Researcher: The binder covers a surface of strands and flanking helices on a bacterial ABC transporter domain-containing protein.

The target sequence is MSVQENLDLVLEVTATRGRERVREELLAEFDLAPLRRQRAGSLSSGERRRLEIARVLALSPRYILLDEPFSGIDPISVADLKQEIGKLRDRGIGLVITDHNVRDALSITDYTYLIYSGKVITAGTPDEIVTDPLARRFYLGEGFQA

The starting binder is MDERLRRRLERALGPNVAVVSDLDPRGRPVVLVIIPRRPRSDYRLDASAEVDPDGRPRRLHLTRIDPDGRRTHLTVDGPRDVVKVTYIPD

This is the structural model for those sequences.
């Protein structure tokens, strides 16, 4: 199934009004238009992530949760993904991003919850987190001993 | 949310995306979508949303379920634009 067909499937299921216009907007916004006739299985990991986000936007979501979206991607792809997350935020969508590294993605984050051993150990804005004594222990690579 | 609509959306989006929603006071679905890690992790994430009487998101309830059965619950007070949840490894 091509990139365009993957988008059209979601738009058909949701009975989206102005389906053709919405499809063209999503293809353009996520830089998928040059790829529109390619098999979705042939996409790079970064291109596939963009298609996944575009398909999700066809649902008009109020919240999107991205599970470890930066895990295992190269530095260039990180910058591209941050830009794409910015587009979602600009649409007024509430975003939740998970990770396992205190330092990752702080630049695009408005608020952070740090969880250790099943408990929220601290929470705050990026500035509060970088100065928080508990958070700083994990920046230095020190872990708690059981 | 209409269970028939939920199933149709999950079929169209495939196994890598879960749709979770509730109804706002006007009877419209509140759509929350989870985009899973690639490659898939061995834990699972569940989420639900509460809305206030004006239909605005009030709370997000997030649960992480680890393969050993440990459940980690978080309530995210809203509204916020971009929230990060960091699960620090033991």
């Amino acid at each position: 199934m091509s990139v365009q067909e993957n988008l059209d499937l979601v738009l058909e299921v949701t009975a989206t009004r102005g389906r053709e216009r919405v499809r063209e907007e999503l293809l353009a916004e996520f830089d998928l238009a040059p790829l529109r006739r390619q098999r979705a299985g042939s996409l790079s990991s970064g291109e596939r992530r963009r298609l996944e986000i575009a398909r999700v936007l066809a649902l008009s979501p109020r919240y999107i949760l991205l599970d470890e979206p930066f895990s295992g991607i190269d530095p260039i792809s990180v910058a591209d993904l941050k830009q794409e997350i910015g587009k979602l935020r600009d649409r007024g969508i509430g975003l939740v991003i998970t990770d396992h590294n205190v330092r990752d993605a702080l630049s695009i984050t408005d608020y952070t919850y740090l969880i250790y051993s099943g408990k929220v150990i601290t929470a705050g804005t990026p500035d509060e987190i970088v100065t928080d004594p508990l958070a700083r222990r994990f920046y230095l690579g020190e872990g708690f001993q059981a | 949310m209409d269970e028939r609509l939920r199933r149709r959306l999950e079929r169209a989006l495939g196994p890598n995306v879960a749709v979770v929603s509730d109804l706002d006071p006007r009877g419209r679905p509140v759509v929350l979508v989870i985009i899973p890690r690639r490659p898939r992790s061995d834990y699972r994430l569940d989420a639900s949303a509460e809305v206030d009487p004006d239909g605005r998101p009030r709370r997000l309830h997030l649960t992480r379920i680890d393969p050993d059965g440990r459940r980690t619950h978080l309530t995210v007070d809203g509204p916020r634009d971009v929230v990060k949840v960091t699960y620090i490894p033991d």

How do they meet?

Modeller: Binder strands 2 and 6 pair with target strands, while helix 1 rests against target helices. All structures and binding effects here are calculated, and only experiments could confirm them.

Researcher: The first candidate makes the replacements R70T, V82R and V85Y. Binder R70 grazes target S117, V82 contacts target R89, L95 and T109, and V85 pairs with target I97 and D99.

Modeller: This is computed to be strongly unfavorable. T70 loses touch, and R82 and Y85 lose their strand pairing. Charge repulsion from target R89 and tyrosine's bulk may both disrupt strand 6.

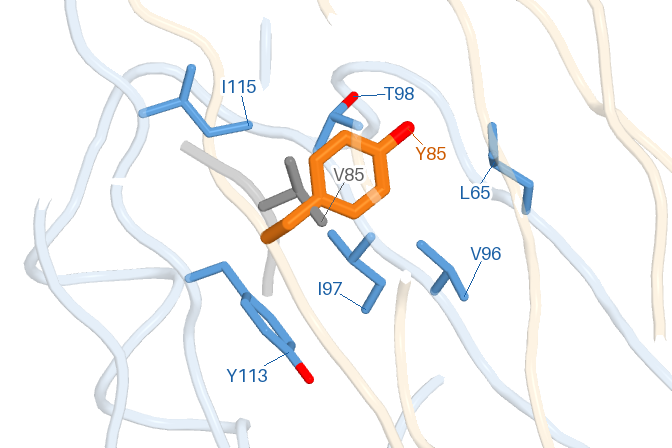
V85Y near target V96, I97 and T98, with the old side chain gray, the new one orange and target residues blue. In every panel, a dashed line is a polar contact in that particular model; the description keeps to bonds found in a majority of the models.

Researcher: What about R8G, A47Y and I88L? R8 hydrogen-bonds to target V13, A47 brushes target L65, and I88 lies against target L114, Y116 and F138.

Modeller: The set is computed to be unfavorable. G8 loses the hydrogen bond, Y47 adds no contact, and L88 gives up target L114. Glycine may also loosen helix 1.

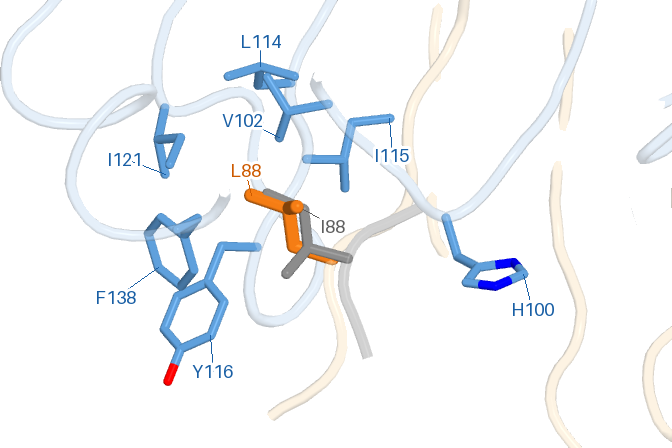
I88L beside target L114, Y116 and F138.

Researcher: And L32N, A47S and R80V? L32 touches target Y63, A47 skims target L65, and R80 rests on target Y111.

Modeller: Together they are computed to be unfavorable. N32 and S47 both contact target Y63, and V80 shifts to target D110. Serine's new hydrogen bond may not repay the lost nonpolar cover.

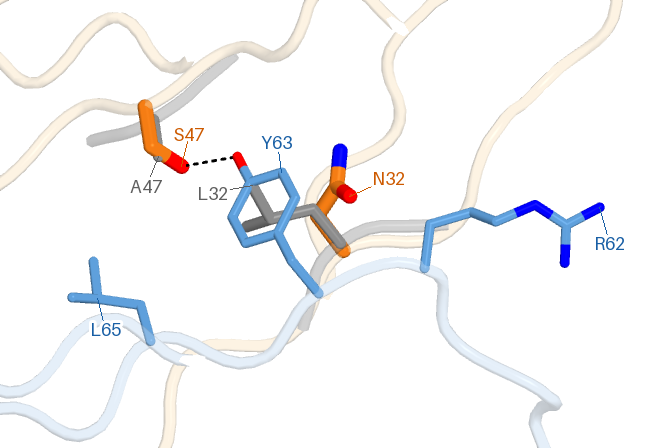
L32N and A47S around target R62, Y63 and L65.

Researcher: Consider K84I, T86S and I88W. K84 forms a salt bridge with target D99, T86 contacts target D99 through V102 and L114, and I88 meets target F138.

Modeller: The effect is computed to be highly unfavorable. W88 reaches target I121 and Y139, but I84 lacks the bridge, S86 sheds its packing, and strand 2 loses backbone bonds. Serine may underfill its site.

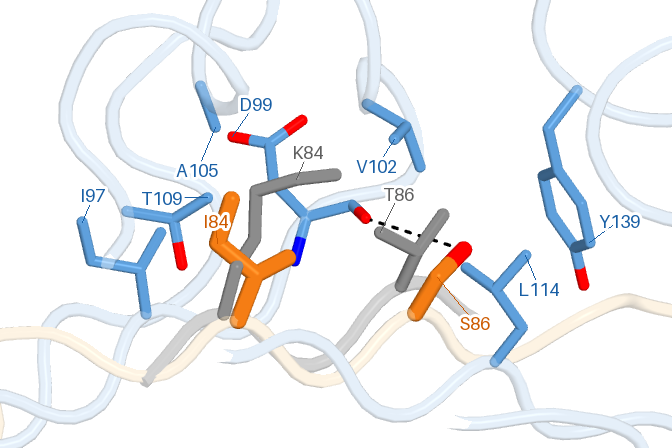
K84I and T86S among target D99, V102, T109 and L114.

Researcher: How about R38Y, L45H and K84Q? R38 and K84 bridge to target E52 and D99 respectively, and L45 touches target D67.

Modeller: That is computed to be neutral, so the starting design remains the running best. Both bridges vanish, while H45 hydrogen-bonds to target D67, and Q84 to target T112 and Y139. These bonds may compensate, or the bridges may matter little.

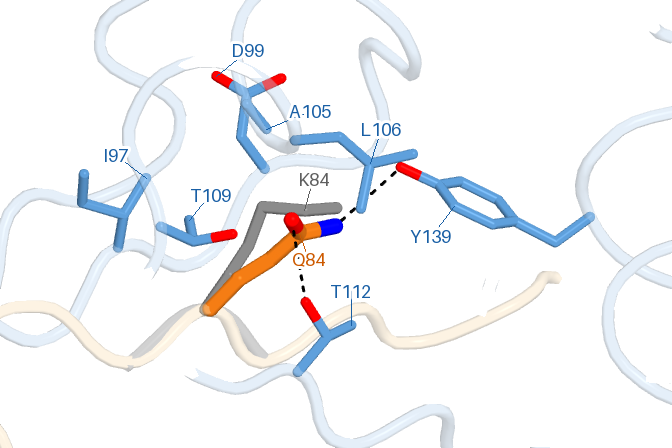
K84Q near target D99, T112 and Y139.

Researcher: Take V31P, R38D and Y87F. V31 pairs with target R62 and Y63, R38 bridges to target E52, and Y87 contacts target T98 and I115.

Modeller: This candidate is computed to be unfavorable. F87 keeps its contacts, but D38 disengages and P31 loses the bond to target Y63, plausibly because proline has no backbone NH to donate.

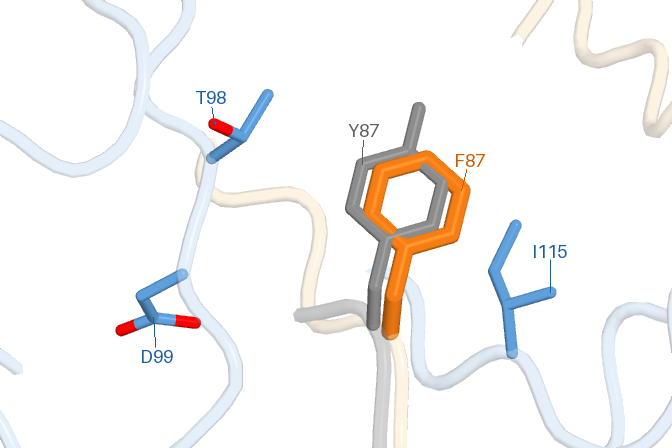
Y87F beside target T98, D99 and I115.

Researcher: What of L32F, L62F and V83E? These binder residues lie against target Y63, L65 and Y113, respectively.

Modeller: They are computed to be severely unfavorable, and no reliable bound arrangement emerges. Burying a charge at 83 could be costly, but there are no contacts to support an explanation.

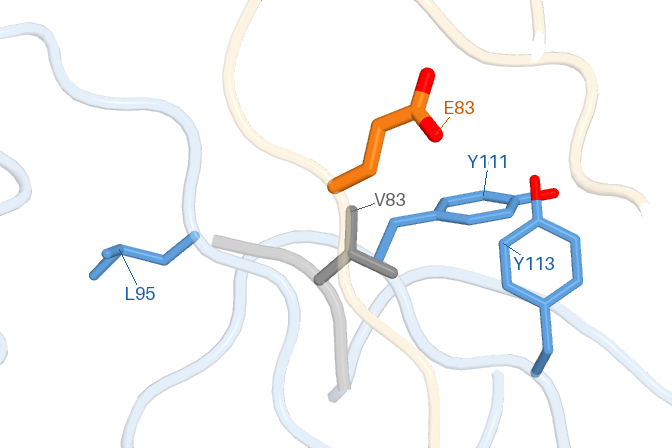
V83E with target L95, Y111 and Y113.

Researcher: Now I35L, L60A and K84R. I35 contacts target V56, I64 and L66, L60 touches target V96, and K84 bridges to target D99.

Modeller: The net effect is computed to be negligible. L35 loses its packing and strand pairing, and A60 meets target Y63 instead. R84 keeps the bridge and adds a hydrogen bond to target Y139, perhaps offsetting the losses.

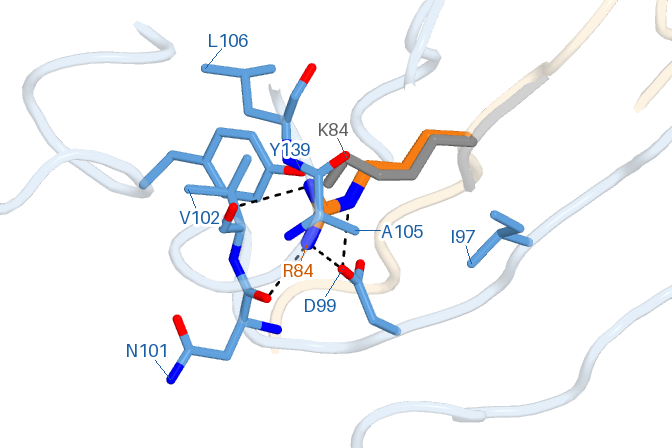
K84R near target D99, N101 and Y139.

Researcher: What about A12E, V30F and A49G? A12 touches target L9 and V13, V30 meets target R62, and A49 meets target Y63.

Modeller: This combination is computed to be favorable and becomes the running best. E12 retains a backbone bond to target R55, F30 spans target R62 and Y63, and G49 withdraws. The ring may use room that glycine frees, though no replacement can be credited individually.

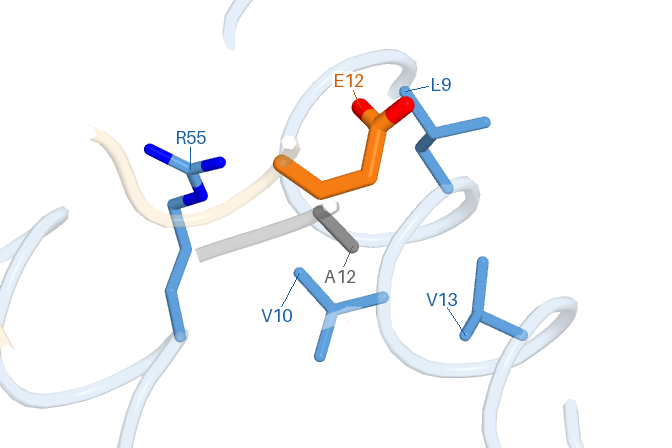
A12E beside target L9, V13 and R55.

Researcher: On that background, consider L32F, L60Y and D81E. L32 and L60 both contact target Y63, and D81 now bridges to target R89.

Modeller: The result is computed to be unfavorable. F32 adds target L65 and Y60 keeps its partners, but E81 loses the bridge while staying near negatively charged target D110, which may explain the cost.

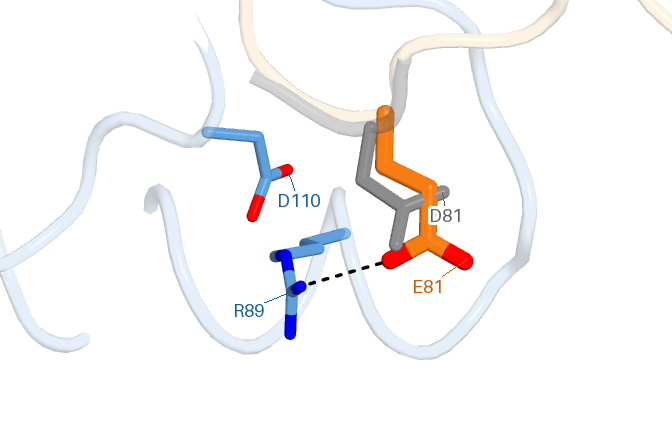
D81E with target R89 and D110.

Researcher: And L9I, R58L and Y87R? Binder L9 touches target V13 and L59, R58's backbone bonds to target Y63, and Y87 covers target T98 and I115.

Modeller: These are computed to be very unfavorable. I9 and L58 preserve their contacts, but R87 abandons that packing, and binder R37 loses its bridge to target E68. Arginine probably substitutes poorly for the ring.

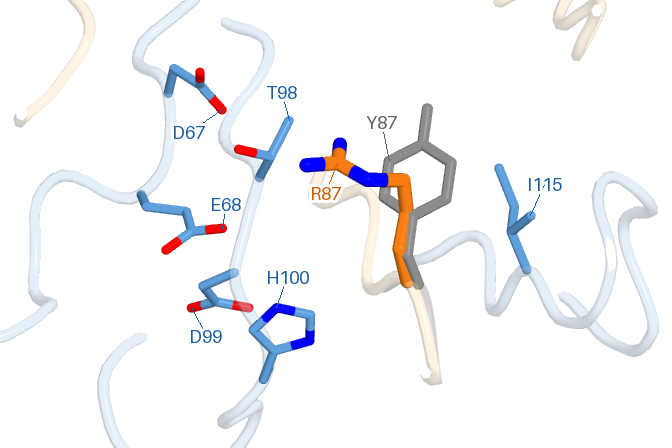
Y87R near target T98, H100 and I115.

Researcher: How do I35K, V82K and V85A fare? I35 contacts target V56 and L66, V82 meets target L95 and T109, and V85 pairs with target I97 and D99.

Modeller: They are computed to be sharply unfavorable. Both lysines nearly detach, and A85 pairs with target Y111 and Y113 instead. Charges at nonpolar sites may push strand 6 out of register.

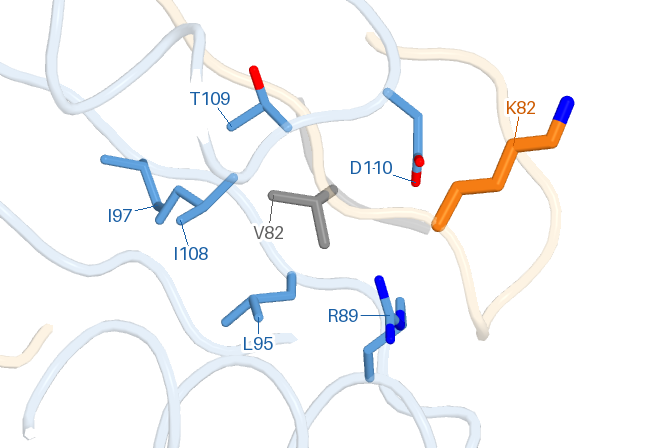
V82K near target R89, L95 and D110.

Researcher: Take F30M, V85I and D90Y. F30 covers target R62 and Y63, V85 pairs with target I97 and D99, and D90 hydrogen-bonds to target S117.

Modeller: The change is computed to be unfavorable, although M30 keeps both partners and I85 adds target V96 and I115. Y90 loses the hydrogen bond, which may contribute, as may removing the ring at 30.

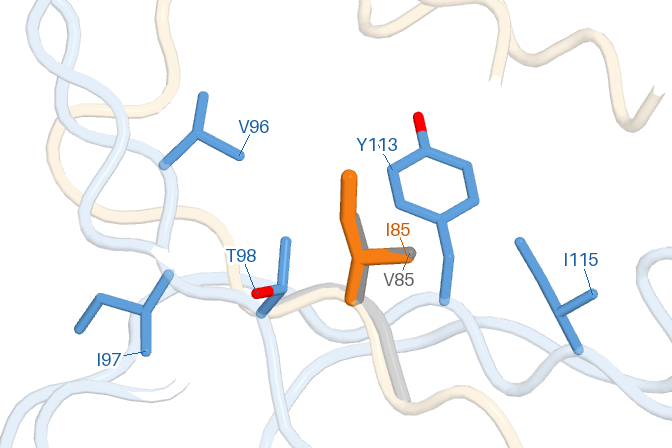
V85I among target V96, I97 and I115.

Researcher: What about V31L, K84L and T86V? V31 touches target P61, while K84 and T86 both make polar bonds to target D99.

Modeller: The trio is computed to be favorable and takes over as the running best. L31 reaches target L59, L84 nestles among target I97, V102 and A105, and V86 adds target Y139. Nonpolar packing seems to outweigh the lost polar bonds, though each replacement's share is unknown.

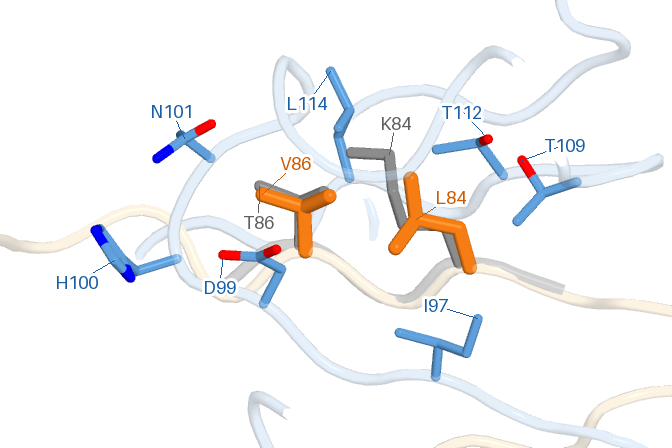
K84L and T86V among target I97, D99, T109 and L114.

Researcher: From there, consider F30M, T72A and D77T. F30 rests on target R62 and Y63, T72 touches target G118, and D77 grazes target Y113.

Modeller: This is computed to be unfavorable. All three keep their partners, so the contacts explain little, although neighboring L31 slips away from target L59.

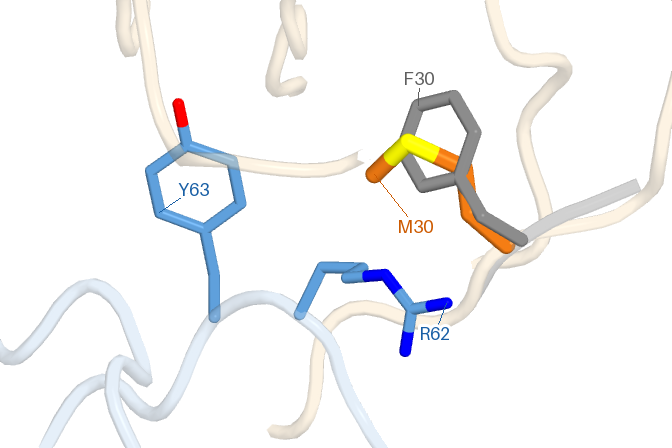
F30M beside target R62 and Y63.

Researcher: And L32W, A47G and L74W? L32 meets target Y63, A47 brushes target L65, and L74 contacts target Y113 and I115.

Modeller: That set is computed to be heavily unfavorable. W32 gains target L65, G47 loses touch, and W74 gives up target Y113. Two tryptophans may crowd the interface, while glycine may weaken its strand.

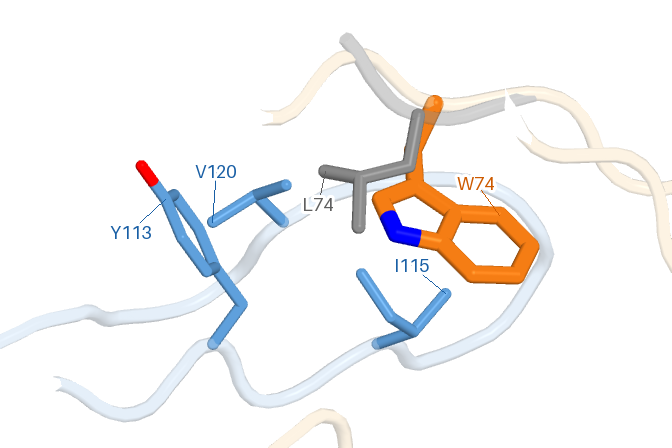
L74W near target Y113, I115 and V120.

Researcher: What of L13Y, V83Q and L84I? L13 contacts target V10, R55 and V56, V83 touches target Y113, and L84's partners include target V102 and T112.

Modeller: The candidate is computed to be unfavorable. Y13 trades target V56 for L59, Q83 leaves target Y113, and I84 exchanges target V102 and T112 for I108. Shape may matter here as well as polarity.

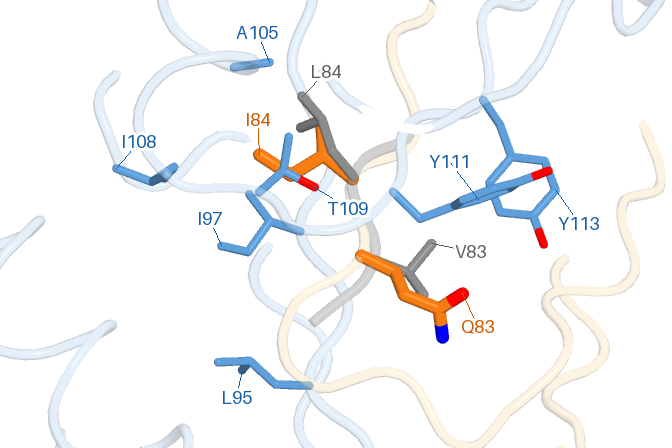
L84I and V83Q among target I97, I108 and Y113.

Researcher: Take L32F, P57W and R80T. L32 touches target Y63, P57 contacts target Y63, I93 and G94, and R80 lies on target Y111.

Modeller: These are computed to be strongly unfavorable. F32 adds target L65, but W57 loses target I93, and T80 only skims the surface. Removing proline may reshape its loop.

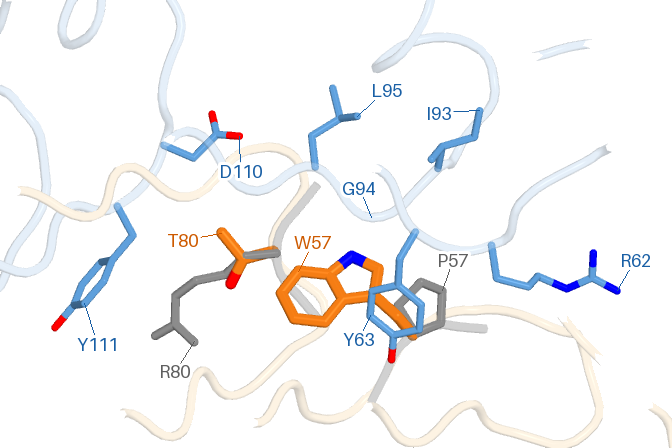
P57W and R80T near target Y63, G94 and Y111.

Researcher: Which design is best overall?

Modeller: The one carrying A12E, V30F, A49G, V31L, K84L and T86V, which is predicted to improve on the start and has a confidently modelled interface.

Its sequence is MDERLRRRLERELGPNVAVVSDLDPRGRPFLLVIIPRRPRSDYRLDASGEVDPDGRPRRLHLTRIDPDGRRTHLTVDGPRDVVLVVYIPD

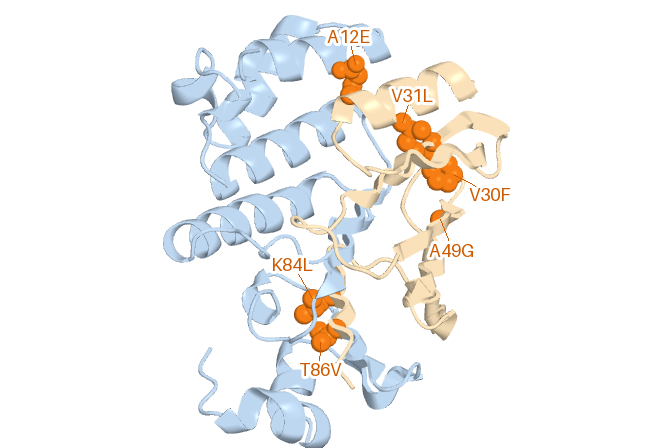
The whole final complex, with the target pale blue, the binder pale orange and side chains that differ from the start as orange spheres.

Researcher: What does this target want from a binder?

Modeller: The predictions favor continuous backbone pairing, with binder 31 to 37 along target R62 to D67, and binder 81 to 88 between target L95 to D99 and D110 to I115. They favor leucine at binder 31 and 84, valine at 82, 83, 85 and 86, and rings at 30 and 87, with binder L9 and L13 covering the target helices.

They disfavor charges at binder 82, 83 and 87, proline at 31, and bulky aromatics at 32, 57, 74 and 85. Because replacements come in groups, each preference is an inference.